# Shaping a nanobody against a DUF2922 protein

The target is a DUF2922 domain-containing protein from Candidatus Avacidaminococcus intestinavium.

Target sequence: MSKVLELVFKDAKGKTKSFNINDPRDTVTKAEAETAMKSIITANVFNTTNGDLTDISEARVRTTVVEPLA

Starting nanobody, numbered sequentially along the chain: QVQLVESGGGSVQAGGSLRLSCAASGYPAAVAPMGWFRQAPGKEREGVAALLSILAQTYYADSVKGRFTVSLDNAKNTVYLQMNSLKPEDTALYYCAAIELGYFNPLDPEEVDYWGQGTQVTVSA

Co-folded model of the target and the binder:
């Protein structure tokens, strides 16, 4: 089982861009994630070809389970 | 232009402690991922610890859990690795690492975007 926390932003052109975090804490809340995303936007740390990140779009967790065949 | 400068390496006897420092410039360690990796002679570079401070997330290799602690001094933009209960097998060149936003896979050296020059840690029996 693996988990990826996907922090999805909008850039200056209105396109979505994500920051994907493997193996996130199980206890990350929506409020924590959104607070972190606002800080990421303010710090302007994404180096993208579409310009700066401007808004939050979504915070979500993707879970993948791989079961071997018997 | 990201620059990572490690310091604090040295020689200690088994059971001793060292604290490594990584001063980062051009890279905001409070919001972007930082990591520590090491390479022992004849071995591949391996992840030791990683920090994503903005989400209060830390990651440790199993071999160092309970002995090593990664932390951040935000005012100095500096990441530390406190290494306690050192063992001869901890002997290695230790690297500070910065992982660009967009994809963060902790402890995976293939995902590192910027490396420091390394600082040597030698633990004698």
């Amino acid at each position: 089982m693996s988990k990826v926390l996907e922090l999805v932003f909008k850039d200056a052109k209105g396109k979505t861009k994500s920051f994907n975090i493997n193996d996130p804490r199980d206890t990350v809340t929506k409020a924590e994630a959104e607070t972190a995303m606002k800080s990421i936007i303010t710090a302007n740390v994404f180096n993208t070809t579409n310009g700066d990140l401007t808004d939050i779009s979504e915070a979500r967790v993707r879970t993948t389970v791989v079961e071997p065949l018997a | 232009q990201v620059q990572l400068v490690e310091s604090g390496g040295g020689s200690v006897q088994a059971g001793g402690s060292l604290r490594l420092s990584c001063a980062a410039s051009g890279y905001p360690a409070a919001v972007a991922p930082m990591g520590w990796f090491r390479q022992a002679p004849g071995k591949e570079r391996e992840g030791v610890a990683a920090l994503l401070s903005i989400l209060a997330q830390t990651y440790y290799a199993d071999s160092v859990k309970g002995r090593f602690t990664v932390s951040l001094d935000n005012a100095k933009n500096t990441v530390y690795l406190q290494m306690n209960s050192l063992k001869p097998e901890d002997t290695a060149l230790y690297y500070c690492a910065a992982i660009e936003l967009g994809y963060f896979n902790p402890l995976d050296p293939e995902e590192v975007d910027y490396w420091g020059q390394g600082t040597q840690v030698t633990v004698s029996a």

Nothing here was measured: every structure and every effect on binding is a model's prediction.

1. Would one expect the P33R/L52H/Y103E/N105K variant to bind less well than the starting design, our first reference? Yes, much weaker binding is predicted. In the reference, Pro33 in CDR1 and Leu52 in CDR2 rest against the target's Phe19, and Leu52 also reaches its Ile21. In CDR3, Tyr103 and Asn105 hydrogen-bond to the target's Asn22. The variant cannot be placed reliably, so its contacts are unknown. Charged or polar groups plausibly suit the greasy Phe19 patch poorly, but any of the four substitutions could be responsible.

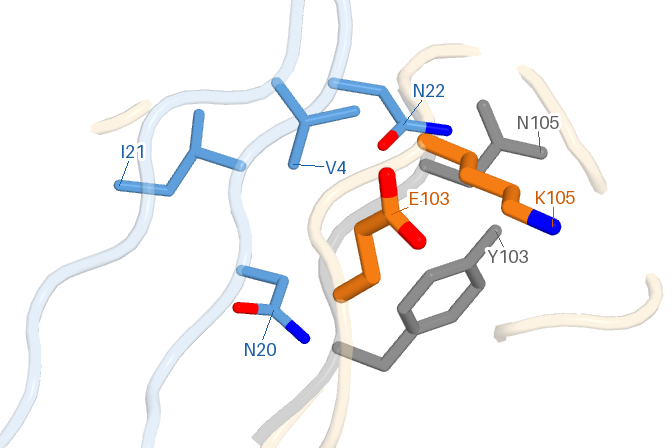
Y103E and N105K laid onto the reference pose near the target's Asn20, Ile21 and Asn22, with old side chains gray, new ones orange and target residues blue. The close-ups each come from a single predicted structure, whose polar contacts are dashed; a bond that most other predictions lack is treated as absent in the text.

2. Does the Q57Y/L101V/F104N/P106S variant lose predicted affinity? Yes, its computed affinity falls. The binder's Leu101 normally nestles among the target's Phe19, Val45 and Phe46, while Phe104 covers Phe19 and Ile21. Gln57 lies along the target's Pro24 and Arg25, and Pro106 only grazes its Asn22. No dependable structure emerges for the variant. Shortening Leu101 and trading an aromatic ring for a small amide probably strip away hydrophobic contact.

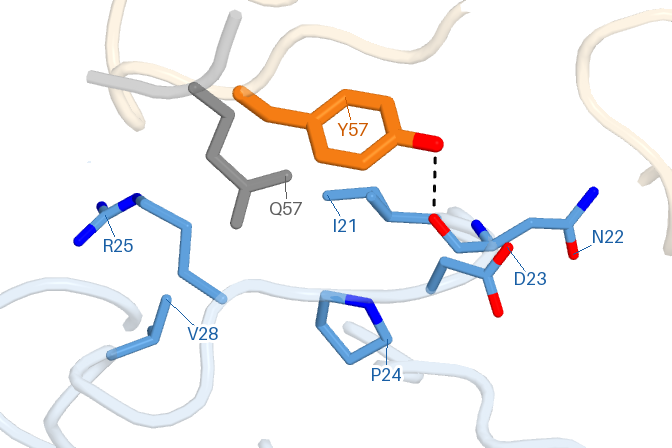
Q57Y beside the target's residues Ile21 through Arg25 and Val28.

3. Is modelled binding lower or higher after P28N/L55F/E100G/N105H? Lower. Leu55 in CDR2 touches Ala36 on the target's helix, and Phe55 reaches further, adding Leu5, Leu7, Ile21, Val28 and Ala33. The binder's Asn28 loosens proline's contact with the target's Val45, Gly100 skims Phe19 and Phe46, and His105 keeps the hydrogen bond to Asn22. Meanwhile, the binder's Ile54 leaves the target's Ser39, and Ala56 and Tyr59 lose their hydrogen bonds to Arg25 and Asp23. The larger ring may gain its contacts by displacing its neighbours.

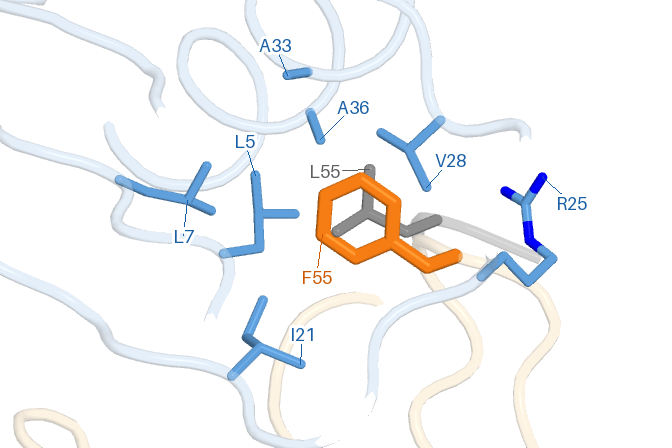
L55F among the target's Leu5, Leu7, Ile21, Arg25, Val28, Ala33 and Ala36.

4. Is predicted binding worse or better with L52D/L101T/Y103F/N105D? Far worse. The model finds no convincing arrangement for the complex. Both replaced leucines sit against the target's Phe19, where a charged aspartate or a small, polar threonine is likely a poor substitute. Phe103 also lacks the hydroxyl that tyrosine can offer the target's Asn22, and Asp105 puts a charge beside that same residue.

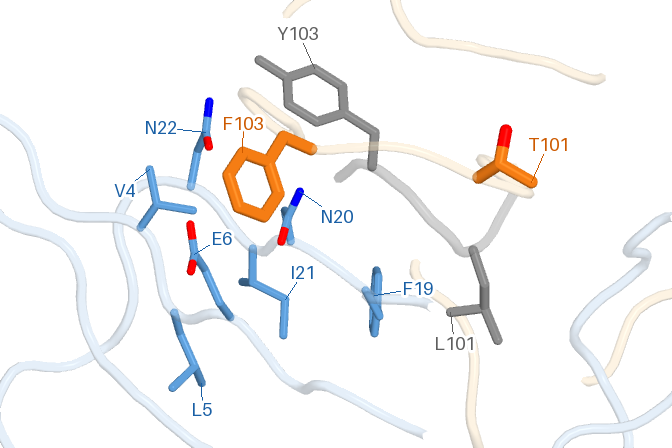
Y103F and L101T laid onto the reference pose, with the target's Phe19, Asn20, Ile21 and Asn22 among the residues drawn.

5. Is binding expected to be better after L55A/G102P, or not? It is not; it is much worse. Gly102 in CDR3 pairs backbone to backbone with Asn20 on a target strand, and proline sharply restricts the shapes a backbone can adopt. Ala55, for its part, may be too short to replace leucine against the target's Ala36. Both explanations are inferences, since the variant's position on the target is uncertain.

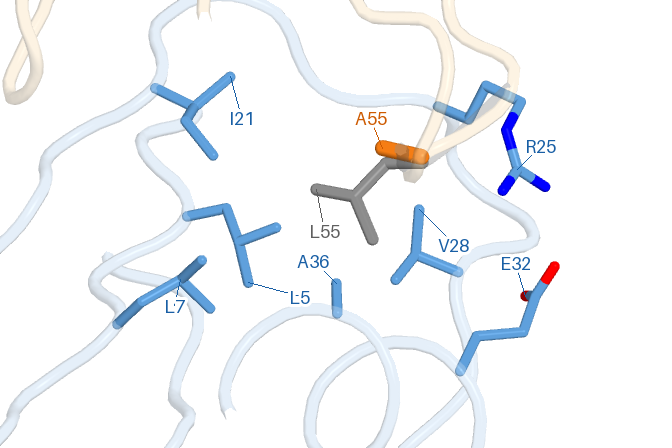
L55A laid onto the reference pose near the target's Leu5, Leu7, Ile21, Arg25, Glu32 and Ala36.

6. Is the P33E/Y59V variant expected to bind less well than the reference? Yes, weaker binding is predicted. Tyr59 in CDR2 leans on the target's Asp23 and hydrogen-bonds to its backbone, and valine has neither the reach nor the hydroxyl for that job. Glu33 brings a charge where proline meets the target's Phe19. The model gives no trustworthy pose to help separate these effects.

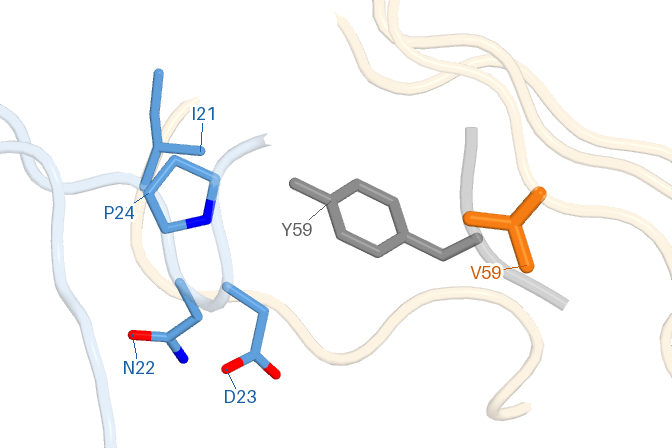
Y59V next to the target's Ile21, Asn22, Asp23 and Pro24.

7. Does A30G/L55F/A56G/Q57L cost the binder predicted affinity? Yes, it does. Ala30 has no lasting contact with the target, but the other three positions grip its Arg25: Leu55 and Ala56 through their backbones, and Gln57 through its side chain. Leu57 cannot make that side-chain hydrogen bond, Gly56 may loosen the loop, and Phe55 adds bulk. How the variant sits remains unresolved.

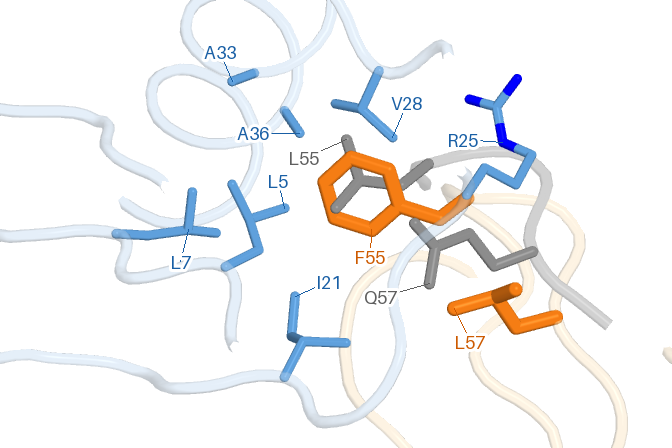
L55F and Q57L with the target's Leu5, Leu7, Ile21, Arg25, Val28, Ala33 and Ala36.

8. Is computed binding lower or higher after L55W/N105L? Lower. Tryptophan is bulkier still than phenylalanine and may crowd the place where Leu55 meets the target's helix. Leu105 has no polar group to continue asparagine's hydrogen bond with the target's Asn22. Either could matter, and the predicted complex is too uncertain to say which.

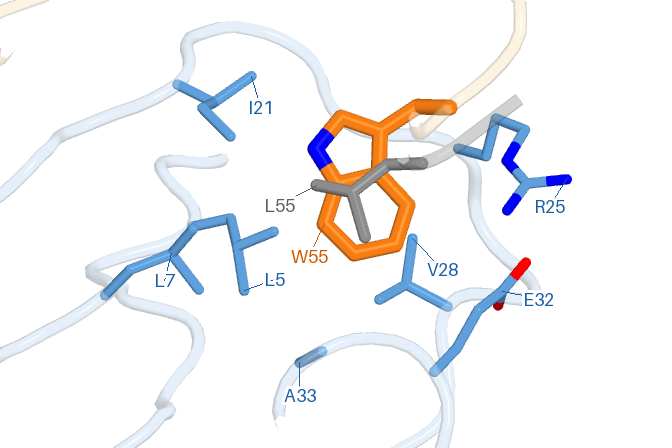
L55W near the target's Leu5, Leu7, Ile21, Arg25, Val28, Glu32 and Ala33.

9. Is modelled binding worse or better with P28N/N105H? Better, and this variant becomes the reference. Asn28 only brushes the target's Ala43 and Val45, while His105 lies against its Asn22 in place of the old hydrogen bond. The binder's Tyr103 also loses its bond to Asn22, so the contacts do not readily explain the gain. Both substitutions appeared in step 3, which points to L55F, E100G or their combination as the trouble there.

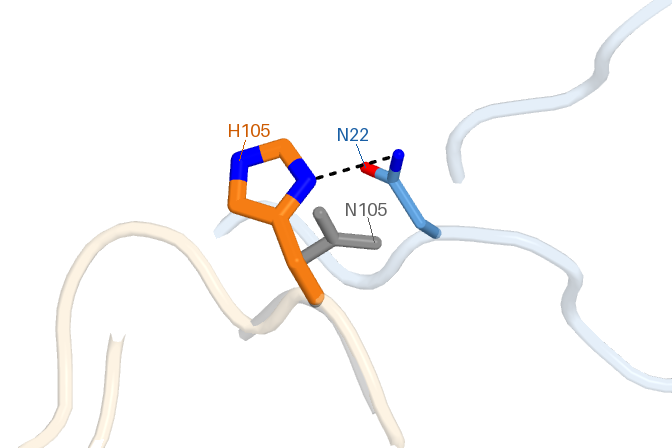
N105H beside the target's Asn22.

10. Is predicted binding better after P33R/Y59T, or not? No, it is far worse. In the reference, Tyr59 hydrogen-bonds to the backbone of the target's Asn22 and Asp23. Threonine keeps a hydroxyl but probably holds it too far away. Arg33 again puts a long, charged side chain where proline touches the target's Phe19. As in step 6, which changed the same two positions, the model cannot settle on a binding mode.

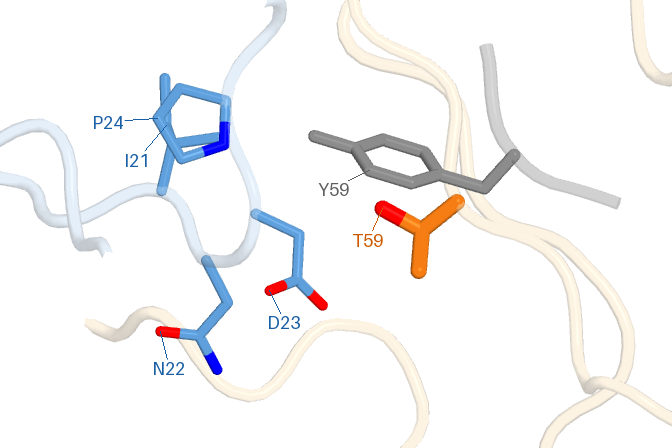
Y59T next to the target's Ile21, Asn22, Asp23 and Pro24.

11. Would one expect N28W/L101Q to bind less well than the reference? Yes, much weaker binding is predicted. Glutamine is close to leucine in size, but it brings a polar amide to the target's Phe19, Val45 and Phe46, which offer it little hydrogen bonding. Trp28 adds a large ring where the binder made only glancing contact. With no reliable pose, the mismatch at position 101 is a likely contributor but an unproven one.

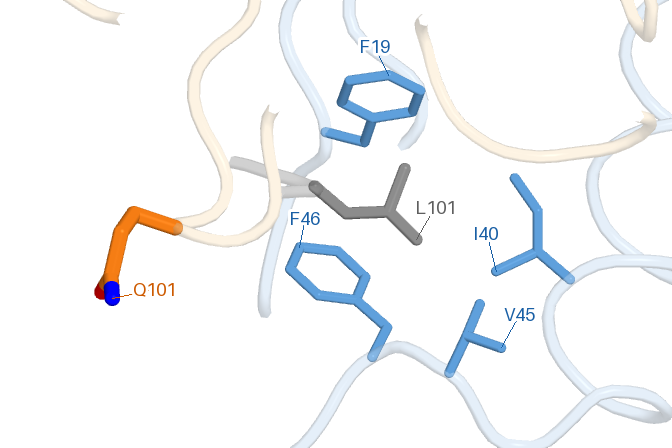
L101Q laid onto the reference pose among the target's Phe19, Ile40, Val45 and Phe46.

12. Does the Q57M/D108E variant lose predicted affinity? No, it gains affinity in the prediction and takes over as the reference. Met57 gives up glutamine's hydrogen bonds to the target's Arg25 but still lies along Pro24 and Arg25. A flexible, nonpolar chain may suit the proline ring and the hydrocarbon stretch of arginine. Position 108 in CDR3 has no steady target contact before or after, though an indirect contribution cannot be excluded.

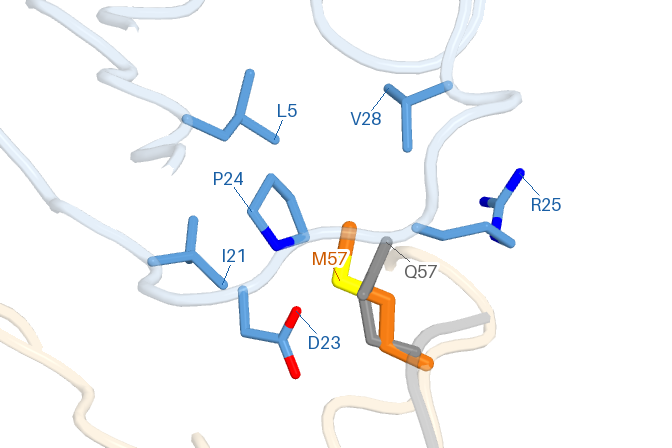
Q57M with the target's Leu5, Ile21, Asp23, Pro24, Arg25 and Val28.

13. Is modelled binding lower or higher after L52H/E100Y/G102R/F104I? Much lower. Gly102 and Phe104 hold CDR3 against the target's strand through backbone hydrogen bonds with Asn20 and Asn22. Arginine may crowd that pairing, while Ile104 and His52 alter the cover over the target's Phe19 and Ile21. Tyr100 replaces a glutamate that scarcely reaches the target's Asn47. The variant has no well-defined placement, so the blame cannot be divided.

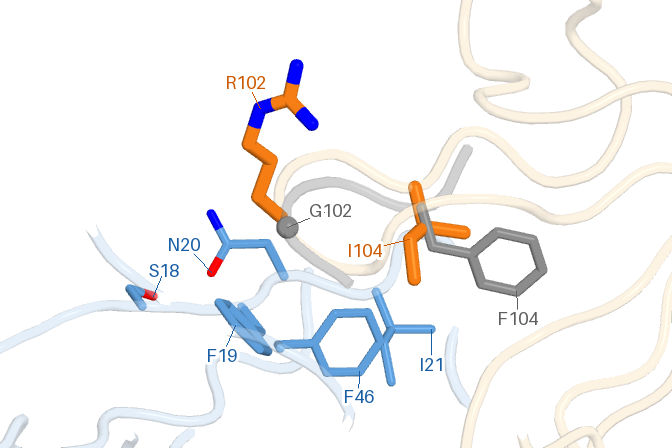
F104I and G102R near the target's Ser18, Phe19, Asn20, Ile21 and Phe46.

14. Is computed binding worse or better with A56S/Y103N/F104Y/E111D? Better, so all four carry forward in a new reference. Asn103 hydrogen-bonds to the target's Asn20, which tyrosine merely rested against. Tyr104 keeps a ring on Phe19 and Ile21, preserves the strand pairing and adds a backbone hydrogen bond with Asn22. Ser56 retains the backbone bond to the target's Arg25, and position 111 still has no lasting contact. A better polar match to the strand is plausible, but no substitution can take sole credit.

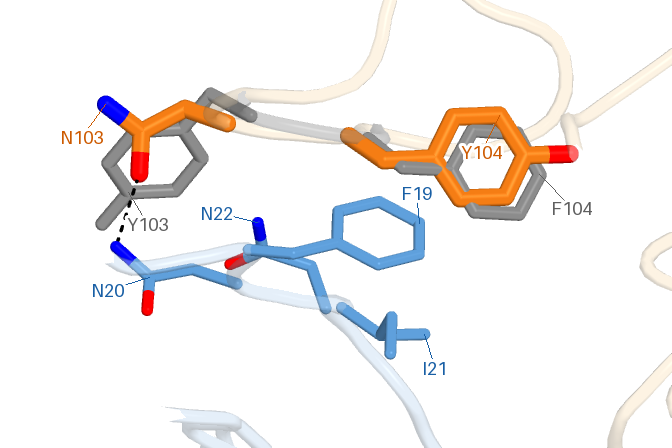
F104Y and Y103N along the target's Phe19, Asn20, Ile21 and Asn22.

15. Is binding predicted to be better after L55G/L101F, or not? It is not; it is far worse. Gly55 keeps its backbone bond to the target's Arg25 but loses leucine's contacts with Glu32 and Ala36. Phe101 stays on the target's Phe19 and Phe46, leaves Val45, and spreads to Lys17, Ser18 and Leu53. The binder's Val31 and Ile54 pick up the target's Ser39 and Ile40, respectively. These additions apparently fail to make up for what is lost.

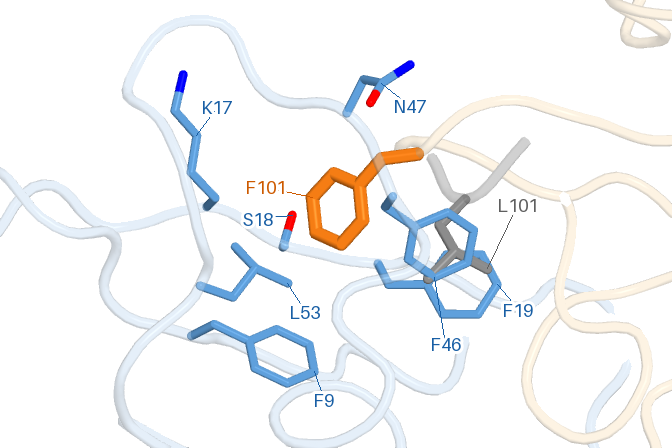
L101F among the target's Phe9, Lys17, Ser18, Phe19, Phe46, Asn47 and Leu53.

16. Is Y59F/L101F expected to bind less well than the reference? Yes, weaker binding is predicted. Lacking the hydroxyl, Phe59 loses the hydrogen bond to the target's Asp23 and only skims Asn22 and Asp23. Phe101 again trades Val45 for a wider patch of the target, now including Phe9, and the binder's Ala32 meets Phe46. The loss is smaller than in step 15, which hints that removing Leu55 costs more than removing this hydroxyl. The effect of L101F alone is unknown.

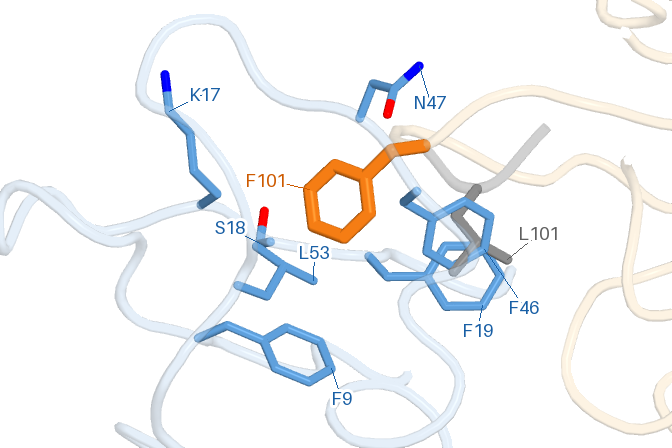
L101F with the target's Phe19 and Phe46, along with Phe9, Lys17, Ser18, Asn47 and Leu53.

17. Does G102P/P106T lose predicted affinity? Yes, a great deal. Pro102 still makes a backbone hydrogen bond with the target's Asn20 and even touches Phe19. However, the binder's Pro33 and Leu52 both come off Phe19, and Val31 leaves the target's Val45. Thr106 only grazes Asn22 and Asp23, where proline sat against Asn22. Moving the loop's rigid point may shift the binder off its hydrophobic footing, consistent with the large loss in step 5.

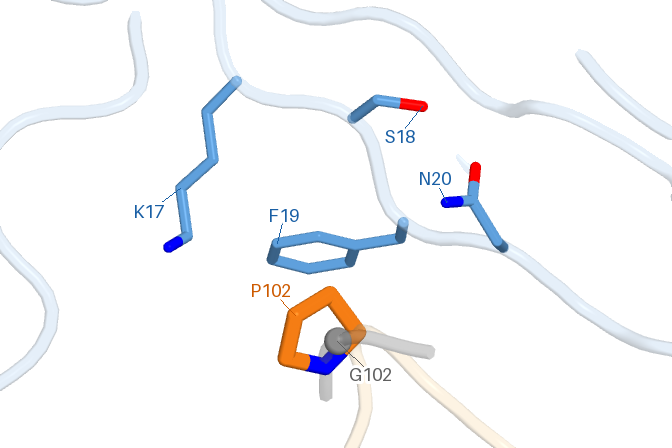
G102P beside the target's Lys17, Ser18, Phe19 and Asn20.

The best design overall is the reference from step 14, which carries P28N/A56S/Q57M/Y103N/F104Y/N105H/D108E/E111D. It is predicted to bind far better than the starting nanobody, and its interface is modelled with confidence.

Final sequence: QVQLVESGGGSVQAGGSLRLSCAASGYNAAVAPMGWFRQAPGKEREGVAALLSILSMTYYADSVKGRFTVSLDNAKNTVYLQMNSLKPEDTALYYCAAIELGNYHPLEPEDVDYWGQGTQVTVSA

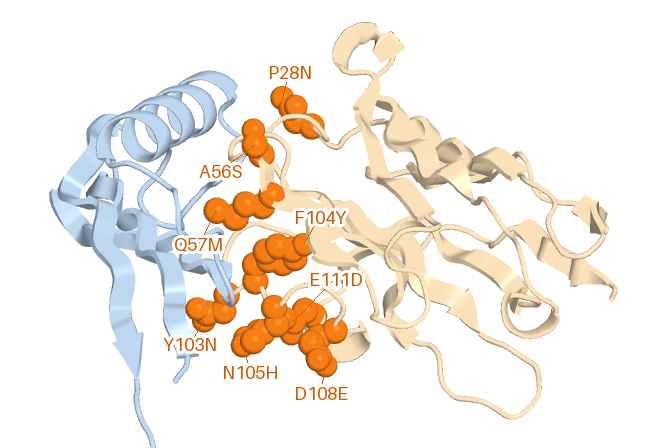
The whole final complex, with the target pale blue, the binder pale orange and the side chains that differ from the start as orange spheres.

What does this target want from a binder? The predictions favor nonpolar cover for its Phe19, Ile21, Val45 and Phe46, supplied by the binder's Val31, Pro33, Leu52, Leu101 and an aromatic ring at 104. They also favor backbone pairing with the target's Asn20 and Asn22 through Gly102 and Tyr104. Polar Asn103 and His105 hydrogen-bond to those asparagines in the final model, with Pro106 alongside.

In CDR2, the predictions favor Ile54 and a medium-sized Leu55 against the target's helix, with the backbones of residues 55 and 56 bonded to its Arg25. A flexible Met57 suits the target's Pro24 and Arg25, and Tyr59 has the length and hydroxyl to reach its Asp23.

The predictions argue against charged or polar replacements at binder positions 33, 52 and 101, larger or smaller residues at 55, proline at 102, and giving up Tyr59. Because substitutions always came in groups, these are patterns across variants and remain untested one at a time. Extra contacts from a big ring bring no predicted gain in the variants where established ones are lost.